# Fitting a helical minibinder to the wall of a beta-barrel

The strands of a membrane barrel present a broad, greasy surface with few polar side chains to grip. A binder has to match that surface by shape and find hydrogen bonds where it can. Here the target is an outer membrane protein with a beta-barrel domain from Gillisia, and the binder is a 69-residue helical miniprotein. All structures and binding outcomes below come from computation, not experiment.

Target sequence: MTLIFFISAGADIRNAVYKGTVNGRGFDGVFRFGARKEKIQVDLFYEIFKIIEYKSFGITLNYVLMPDKKLTPLLGIELGMIQRPKHLYPSLAALGELDYHFGPFFIYIKGEIKVRPDINDKIKGSVYGGLGYKFN

Starting binder: GLDAMADTIDLLEKIAKKTKSKLLRRVIRMYRRMMIIPLKAMYGDDNPEADALIARLEEADEEEEEEEA

Computed backbone of the complex, before any changes:
Amino acid sequence: MTLIFFISAGADIRNAVYKGTVNGRGFDGVFRFGARKEKIQVDLFYEIFKIIEYKSFGITLNYVLMPDKKLTPLLGIELGMIQRPKHLYPSLAALGELDYHFGPFFIYIKGEIKVRPDINDKIKGSVYGGLGYKFN
Amino acid sequence: GLDAMADTIDLLEKIAKKTKSKLLRRVIRMYRRMMIIPLKAMYGDDNPEADALIARLEEADEEEEEEEA
């Protein structure tokens, strides 16, 4: 089975359409570099939400359902860190993703429930959408 | 903070001991190694709590290497 590397760029859709921020809806961007082999995908991620001075980075481990199909669901976990101005926090998340593949590209939607010790509620749900490019 | 990091490490150690997946154990180990660098960069001065956590992470790493040898 072929080992496929990829990069992707996306944004938190809920923050992008979130009413309440002036001159910007608080853009929350996420970038990934990863590898997929059959039913396993591992990636490194880097997320920036500049308005709240939030950065997050870490590792995602995904199980790829139907890996050879055009529409590919994934389920996974994330082990990460959150960097705020003066503190580091751990972060853990559960993930669900749908990829649609076309040529060397894919578009994706990813839902996530993240434990965020840097906020009072401790848990935050997010939905990301983006575009990826596969190298092979 | 550092309290949350210690709690998270406790949880991940329990998961790593119970799981049958070698891949998950490797990912947890990578995560522990990733914590060390930002901790040193953020708290690199005389922070005894951060120093203790870093030492704990390095000790756990050495124990796993010995078990896999």

The binder's first helix rests on the target's Leu88, Tyr89 and Pro90. Its second runs across the strands, from the target's Ile40 and Leu61 to Met81 and Leu88. Each trial alters the template, meaning the best binder so far.

## 1. What does tryptophan do at position 43?

Y43W replaces a second-helix tyrosine that hydrogen-bonds to the backbone of the target's Leu88. Predicted binding is far weaker, and the variant has no reliable placement on the target. Tryptophan is bulkier and lacks the hydroxyl, and either difference could be responsible. Tyr43 stays.

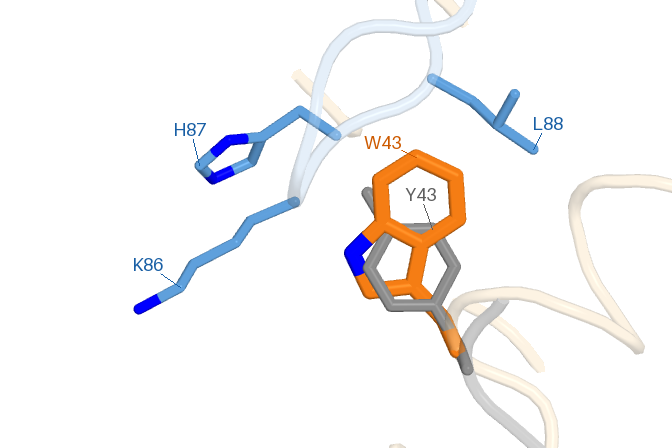
Y43W laid onto the earlier pose near target Lys86, His87 and Leu88, with the old side chain gray, the new one orange and target residues blue. Here and below, any dashes link polar atoms that lie close in one sampled model; only those that persist from model to model count as bonds in the text.

## 2. How does alanine compare with a mid-helix proline?

P38A changes a second-helix residue touching the target's Phe57, Met81 and Leu88. The modelled interface improves greatly, and this becomes the template. Ala38 still meets Phe57 and Leu88, while the binder's Tyr31 gains contact with Met81. Alanine restores the backbone hydrogen-bond donor that proline lacks, probably letting the helix sit better.

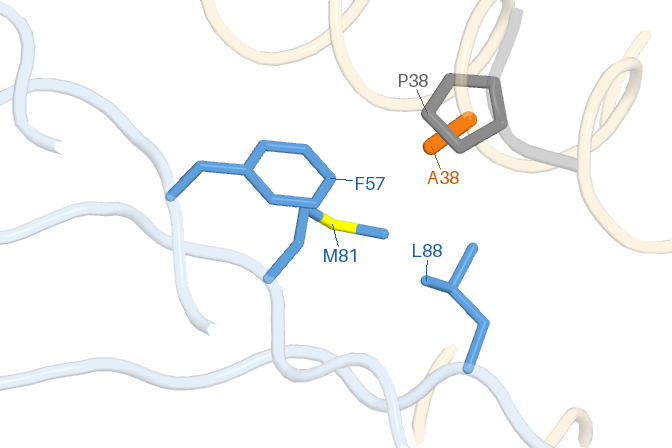
P38A beside target Phe57, Met81 and Leu88.

## 3. What follows from tyrosine at 1 and asparagine at 42?

In G1Y/M42N, the original glycine only grazes the target's Leu88, Tyr89 and Pro90, while the methionine lies against its Gln83. The pair comes out far behind in the prediction, with no dependable pose. Added bulk at the terminus or a shorter, polar residue at 42 might be the cause, but the two cannot be separated.

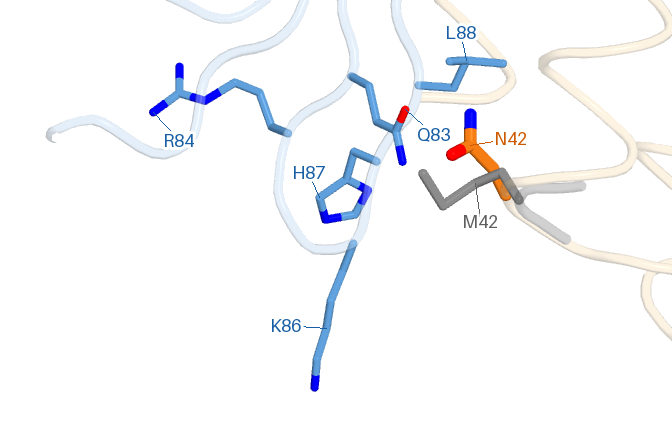
M42N laid onto the earlier pose near target Gln83, Arg84, Lys86, His87 and Leu88.

## 4. What about serine at 42?

M42S alone replaces the methionine touching the target's Gln83. Predicted affinity is much lower. Ser42 meets the target's His87 and hydrogen-bonds to the Leu88 backbone, but the binder's Met5 loses contact with target Met81. The new bond apparently cannot make up for a long side chain, so Met42 remains.

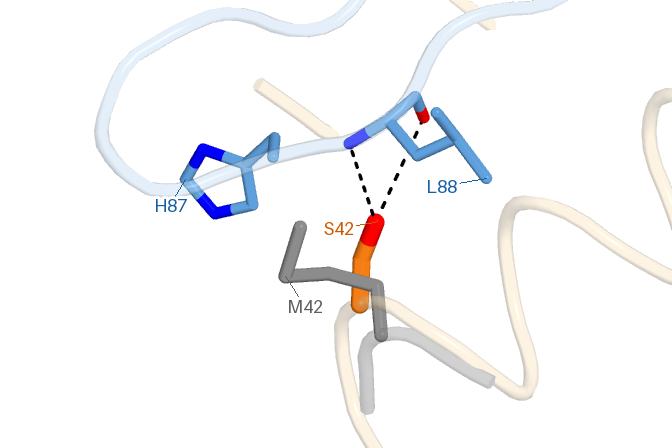
M42S near target His87 and Leu88, with the old binder laid onto the new pose.

## 5. How does leucine fare at 38?

A38L enlarges the alanine that sits against the target's Phe57 and Leu88. The modelled interface deteriorates sharply, and no convincing pose emerges. Leucine suits these neighbours chemically, so the likely problem is lack of room.

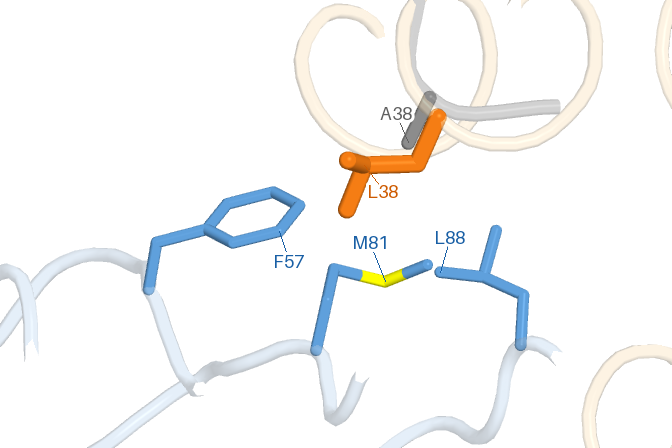
A38L laid onto the earlier pose beside target Phe57, Met81 and Leu88.

## 6. What happens when two adjacent leucines change?

L23M/L24R acts early in the second helix, where Leu23 contacts the target's Ile40 and Leu61, and Leu24 brushes its Leu61 and Ile77. This is expected to hurt binding badly. Met23 only skims target Val42 and Leu61, Arg24 finds no lasting partner, and the binder's Ala4 loses target Pro117. Looser packing and a charge beside a greasy patch are both plausible causes.

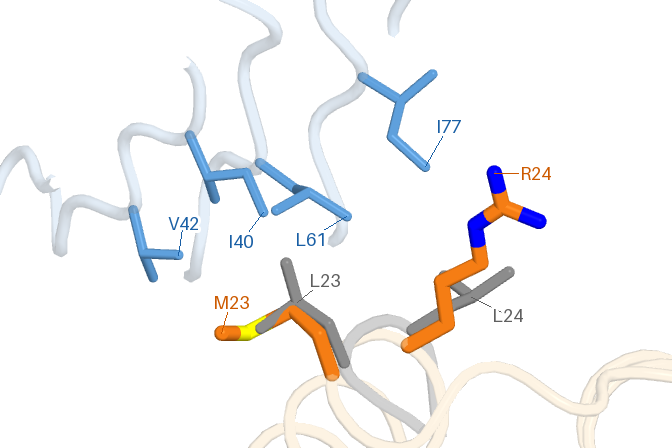
L23M/L24R near target Ile40, Val42, Leu61 and Ile77.

## 7. How does histidine compare with Tyr31?

Y31H swaps a second-helix ring that covers the target's Leu79, Gly80 and Met81 and hydrogen-bonds to the Gly80 backbone. Predicted binding is much weaker. His31 keeps that bond and the contacts with Leu79 and Gly80, but misses Met81. Glycine leaves a hollow in the barrel wall, which the smaller, more polar ring probably fills less well.

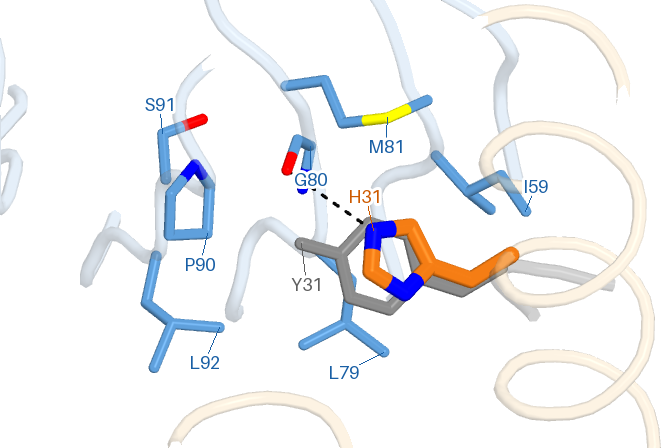
Y31H among target Ile59, Leu79, Gly80, Met81, Pro90, Ser91 and Leu92.

## 8. What does an aromatic ring do at 38?

A38F puts phenylalanine where alanine meets the target's Phe57 and Leu88. It falls far behind in the prediction, and its placement is uncertain. Together with the leucine result, this suggests a gap that admits only a small side chain. Ala38 is retained.

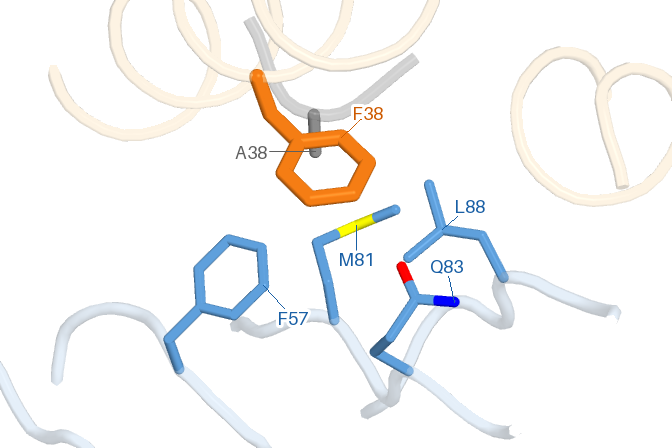
A38F near target Phe57, Met81, Gln83 and Leu88.

## 9. And an aromatic ring at 5?

M5Y replaces a first-helix methionine touching the target's Met81, Leu88, Tyr89 and Pro90. Predicted affinity is higher, making this the template. Tyr5 keeps those partners and adds a hydrogen bond to the Leu88 backbone, a likely source of the gain.

The rest of the binder adjusts too. Thr8 reaches target Leu92, Leu24 settles against target Leu61, and Tyr31 hydrogen-bonds to the target's Ser91 backbone. Meanwhile Tyr31 and Met35 lose target Met81, and Met34 loses target Gly58.

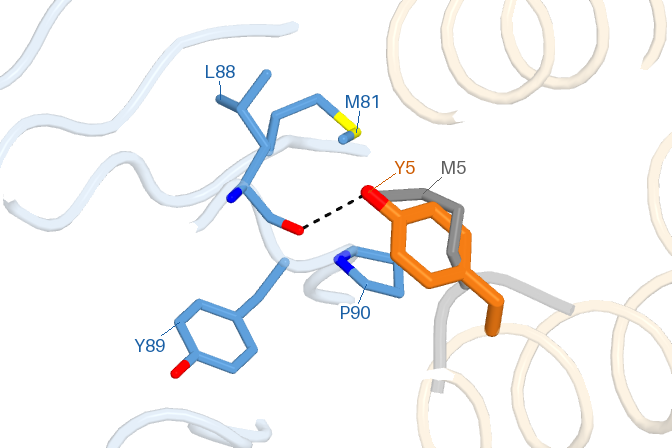
M5Y beside target Met81, Leu88, Tyr89 and Pro90.

## 10. How does valine fare at 23?

L23V shortens the leucine lying against the target's Ile40 and Leu61. Predicted binding is about the same. Valine reaches both residues, so either branched hydrophobic side chain seems adequate. The template keeps leucine.

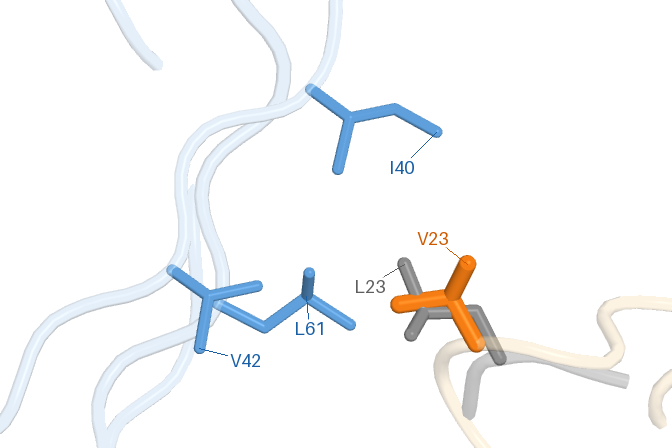
L23V near target Ile40, Val42 and Leu61.

## 11. What does trimming Val27 do?

V27A shrinks a second-helix residue touching the target's Ile59 and Leu79. The modelled interface is neither better nor worse overall. Ala27 meets target Leu61 instead, perhaps trading one greasy contact for another. The template is unchanged.

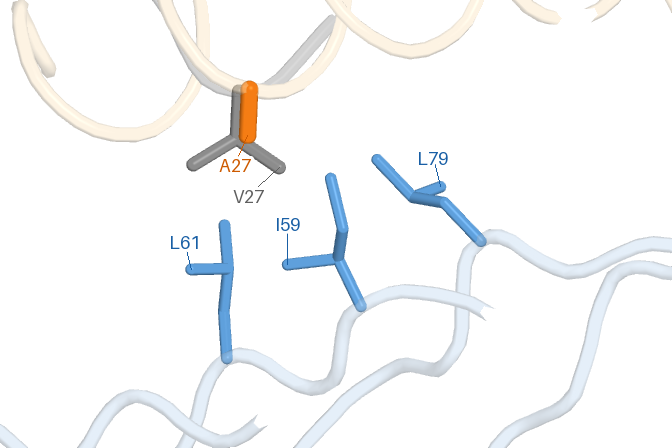
V27A near target Ile59, Leu61 and Leu79.

## 12. What about serine at 1 with glutamine at 42?

In G1S/M42Q, the glycine has no persistent target partner, and the methionine now rests on the target's His87 and Leu88. The pair comes out level in the prediction and is not adopted. Ser1 brushes His87, while Gln42 touches Leu88 and hydrogen-bonds to both its backbone and His87. The binder's Tyr5 loses target Tyr89. Glutamine may be tolerated because it has roughly methionine's reach.

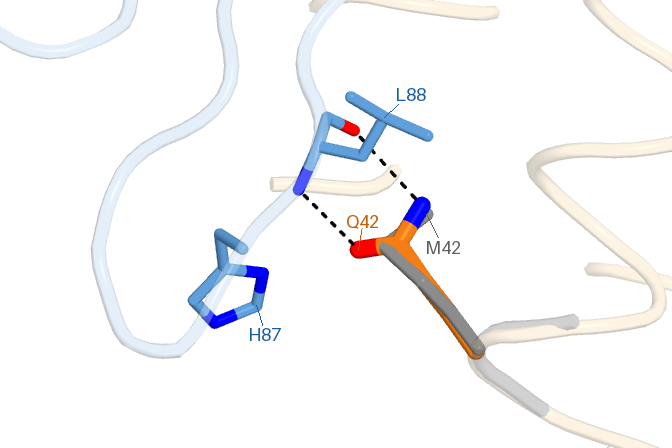
M42Q beside target His87 and Leu88.

## 13. What if Ala27 comes with a third-helix replacement?

V27A/L57M again trims the valine touching the target's Ile59 and Leu79, and changes the binder's Leu57, which makes no regular target contact. The modelled interface improves, and both replacements enter the template. Ala27 meets target Leu61, Met57 stays off the interface, and the binder's Met34 loses target Ile59. Since V27A alone made little difference, Met57 or the combination appears responsible, though the contacts do not explain how.

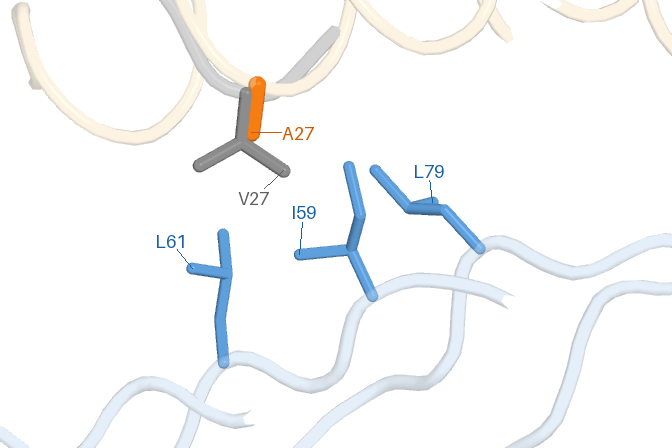
V27A, from the double replacement, near target Ile59, Leu61 and Leu79.

## 14. What does removing a third-helix charge do?

D51N neutralizes an aspartate with no stable partner on the target. Predicted affinity hardly moves. Asn51 also stays clear of the target, while the binder's Met34 regains target Ile59 and its Tyr43 loses a hydrogen bond to target His87. This charge seems to matter little, and Asp51 stays.

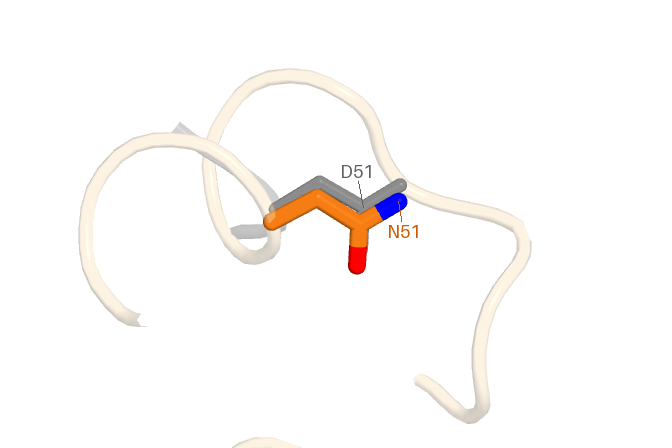
D51N, with no target residue close enough to be drawn.

## 15. How does lysine fare at 42?

M42K replaces the methionine resting on the target's His87 and Leu88. Predicted binding is weaker. Lys42 gives up that packing for a hydrogen bond to the target's Lys86 backbone, and the binder's Tyr43 loses its bond to His87. Length alone seems insufficient, and a positive charge may sit poorly near Lys86.

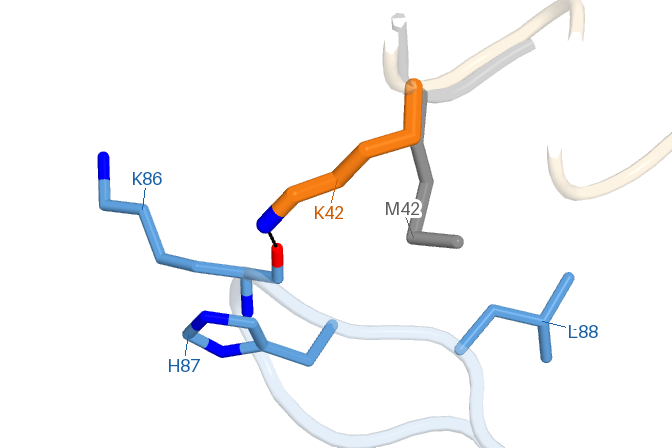
M42K near target Lys86, His87 and Leu88.

## 16. How do valine at 23 and glutamine at 42 combine?

L23V/M42Q changes the leucine on the target's Ile40 and Leu61 and the methionine on its His87 and Leu88. The prediction is essentially a tie, so the template stands. Val23 keeps both partners, and Gln42 touches Leu88 and hydrogen-bonds to its backbone. The binder's Leu11 gains target Leu92, but Ala27 loses Leu61 and Tyr43 loses its His87 bond. These shifts may cancel out.

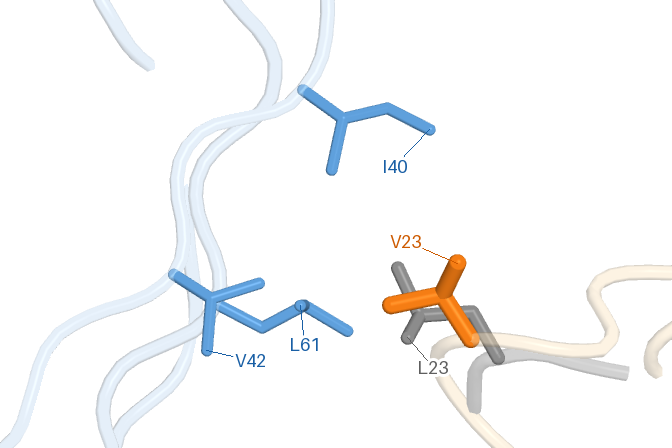
L23V, from the double replacement, near target Ile40, Val42 and Leu61.

## 17. What does serine at 1 do alone?

G1S replaces the terminal glycine, which now grazes the target's His87. It is expected neither to help nor to hurt. Serine makes the same glancing contact, probably too marginal to matter, and is not kept.

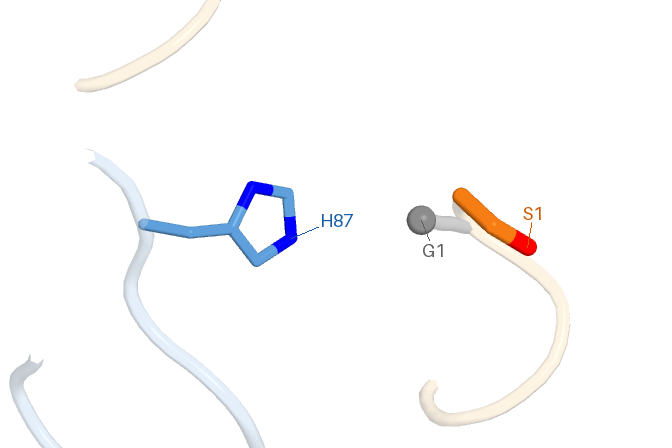
G1S near target His87.

## What this target wants from a binder

The best design comes from trial 13 and carries M5Y/V27A/P38A/L57M. Its predicted binding is far stronger than that of the starting binder, and its interface is modelled with confidence.

Final binder: GLDAYADTIDLLEKIAKKTKSKLLRRAIRMYRRMMIIALKAMYGDDNPEADALIARMEEADEEEEEEEA

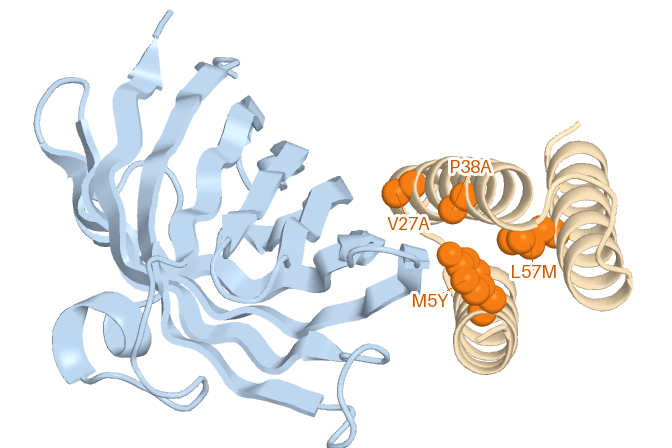
The final complex, with the target pale blue, the binder pale orange and side chains that differ from the start as orange spheres.

The predictions favor tyrosines at binder positions 5, 31 and 43. Tyr5 and Tyr31 pair ring packing with hydrogen bonds to the target's backbone, at Leu88 and at Gly80 and Ser91 respectively, while Tyr43 bonds to target His87.

Around them, the binder's Ala4 and Thr8 meet target Pro90, and Leu23, Leu24, Met30 and Met34 cover the greasy strands. Position 23 accepts leucine or valine. Position 38 does best with alanine, and position 42 with a long, uncharged side chain, either methionine or, in the pairs tried, glutamine. Ala27 is favored in combination with Met57, which lies off the interface.

The predictions argue against proline or bulk at 38, histidine at 31, tryptophan at 43, and serine or lysine at 42, as well as the pairs G1Y/M42N and L23M/L24R. On this surface, a new hydrogen bond appears most useful when the packing around it survives.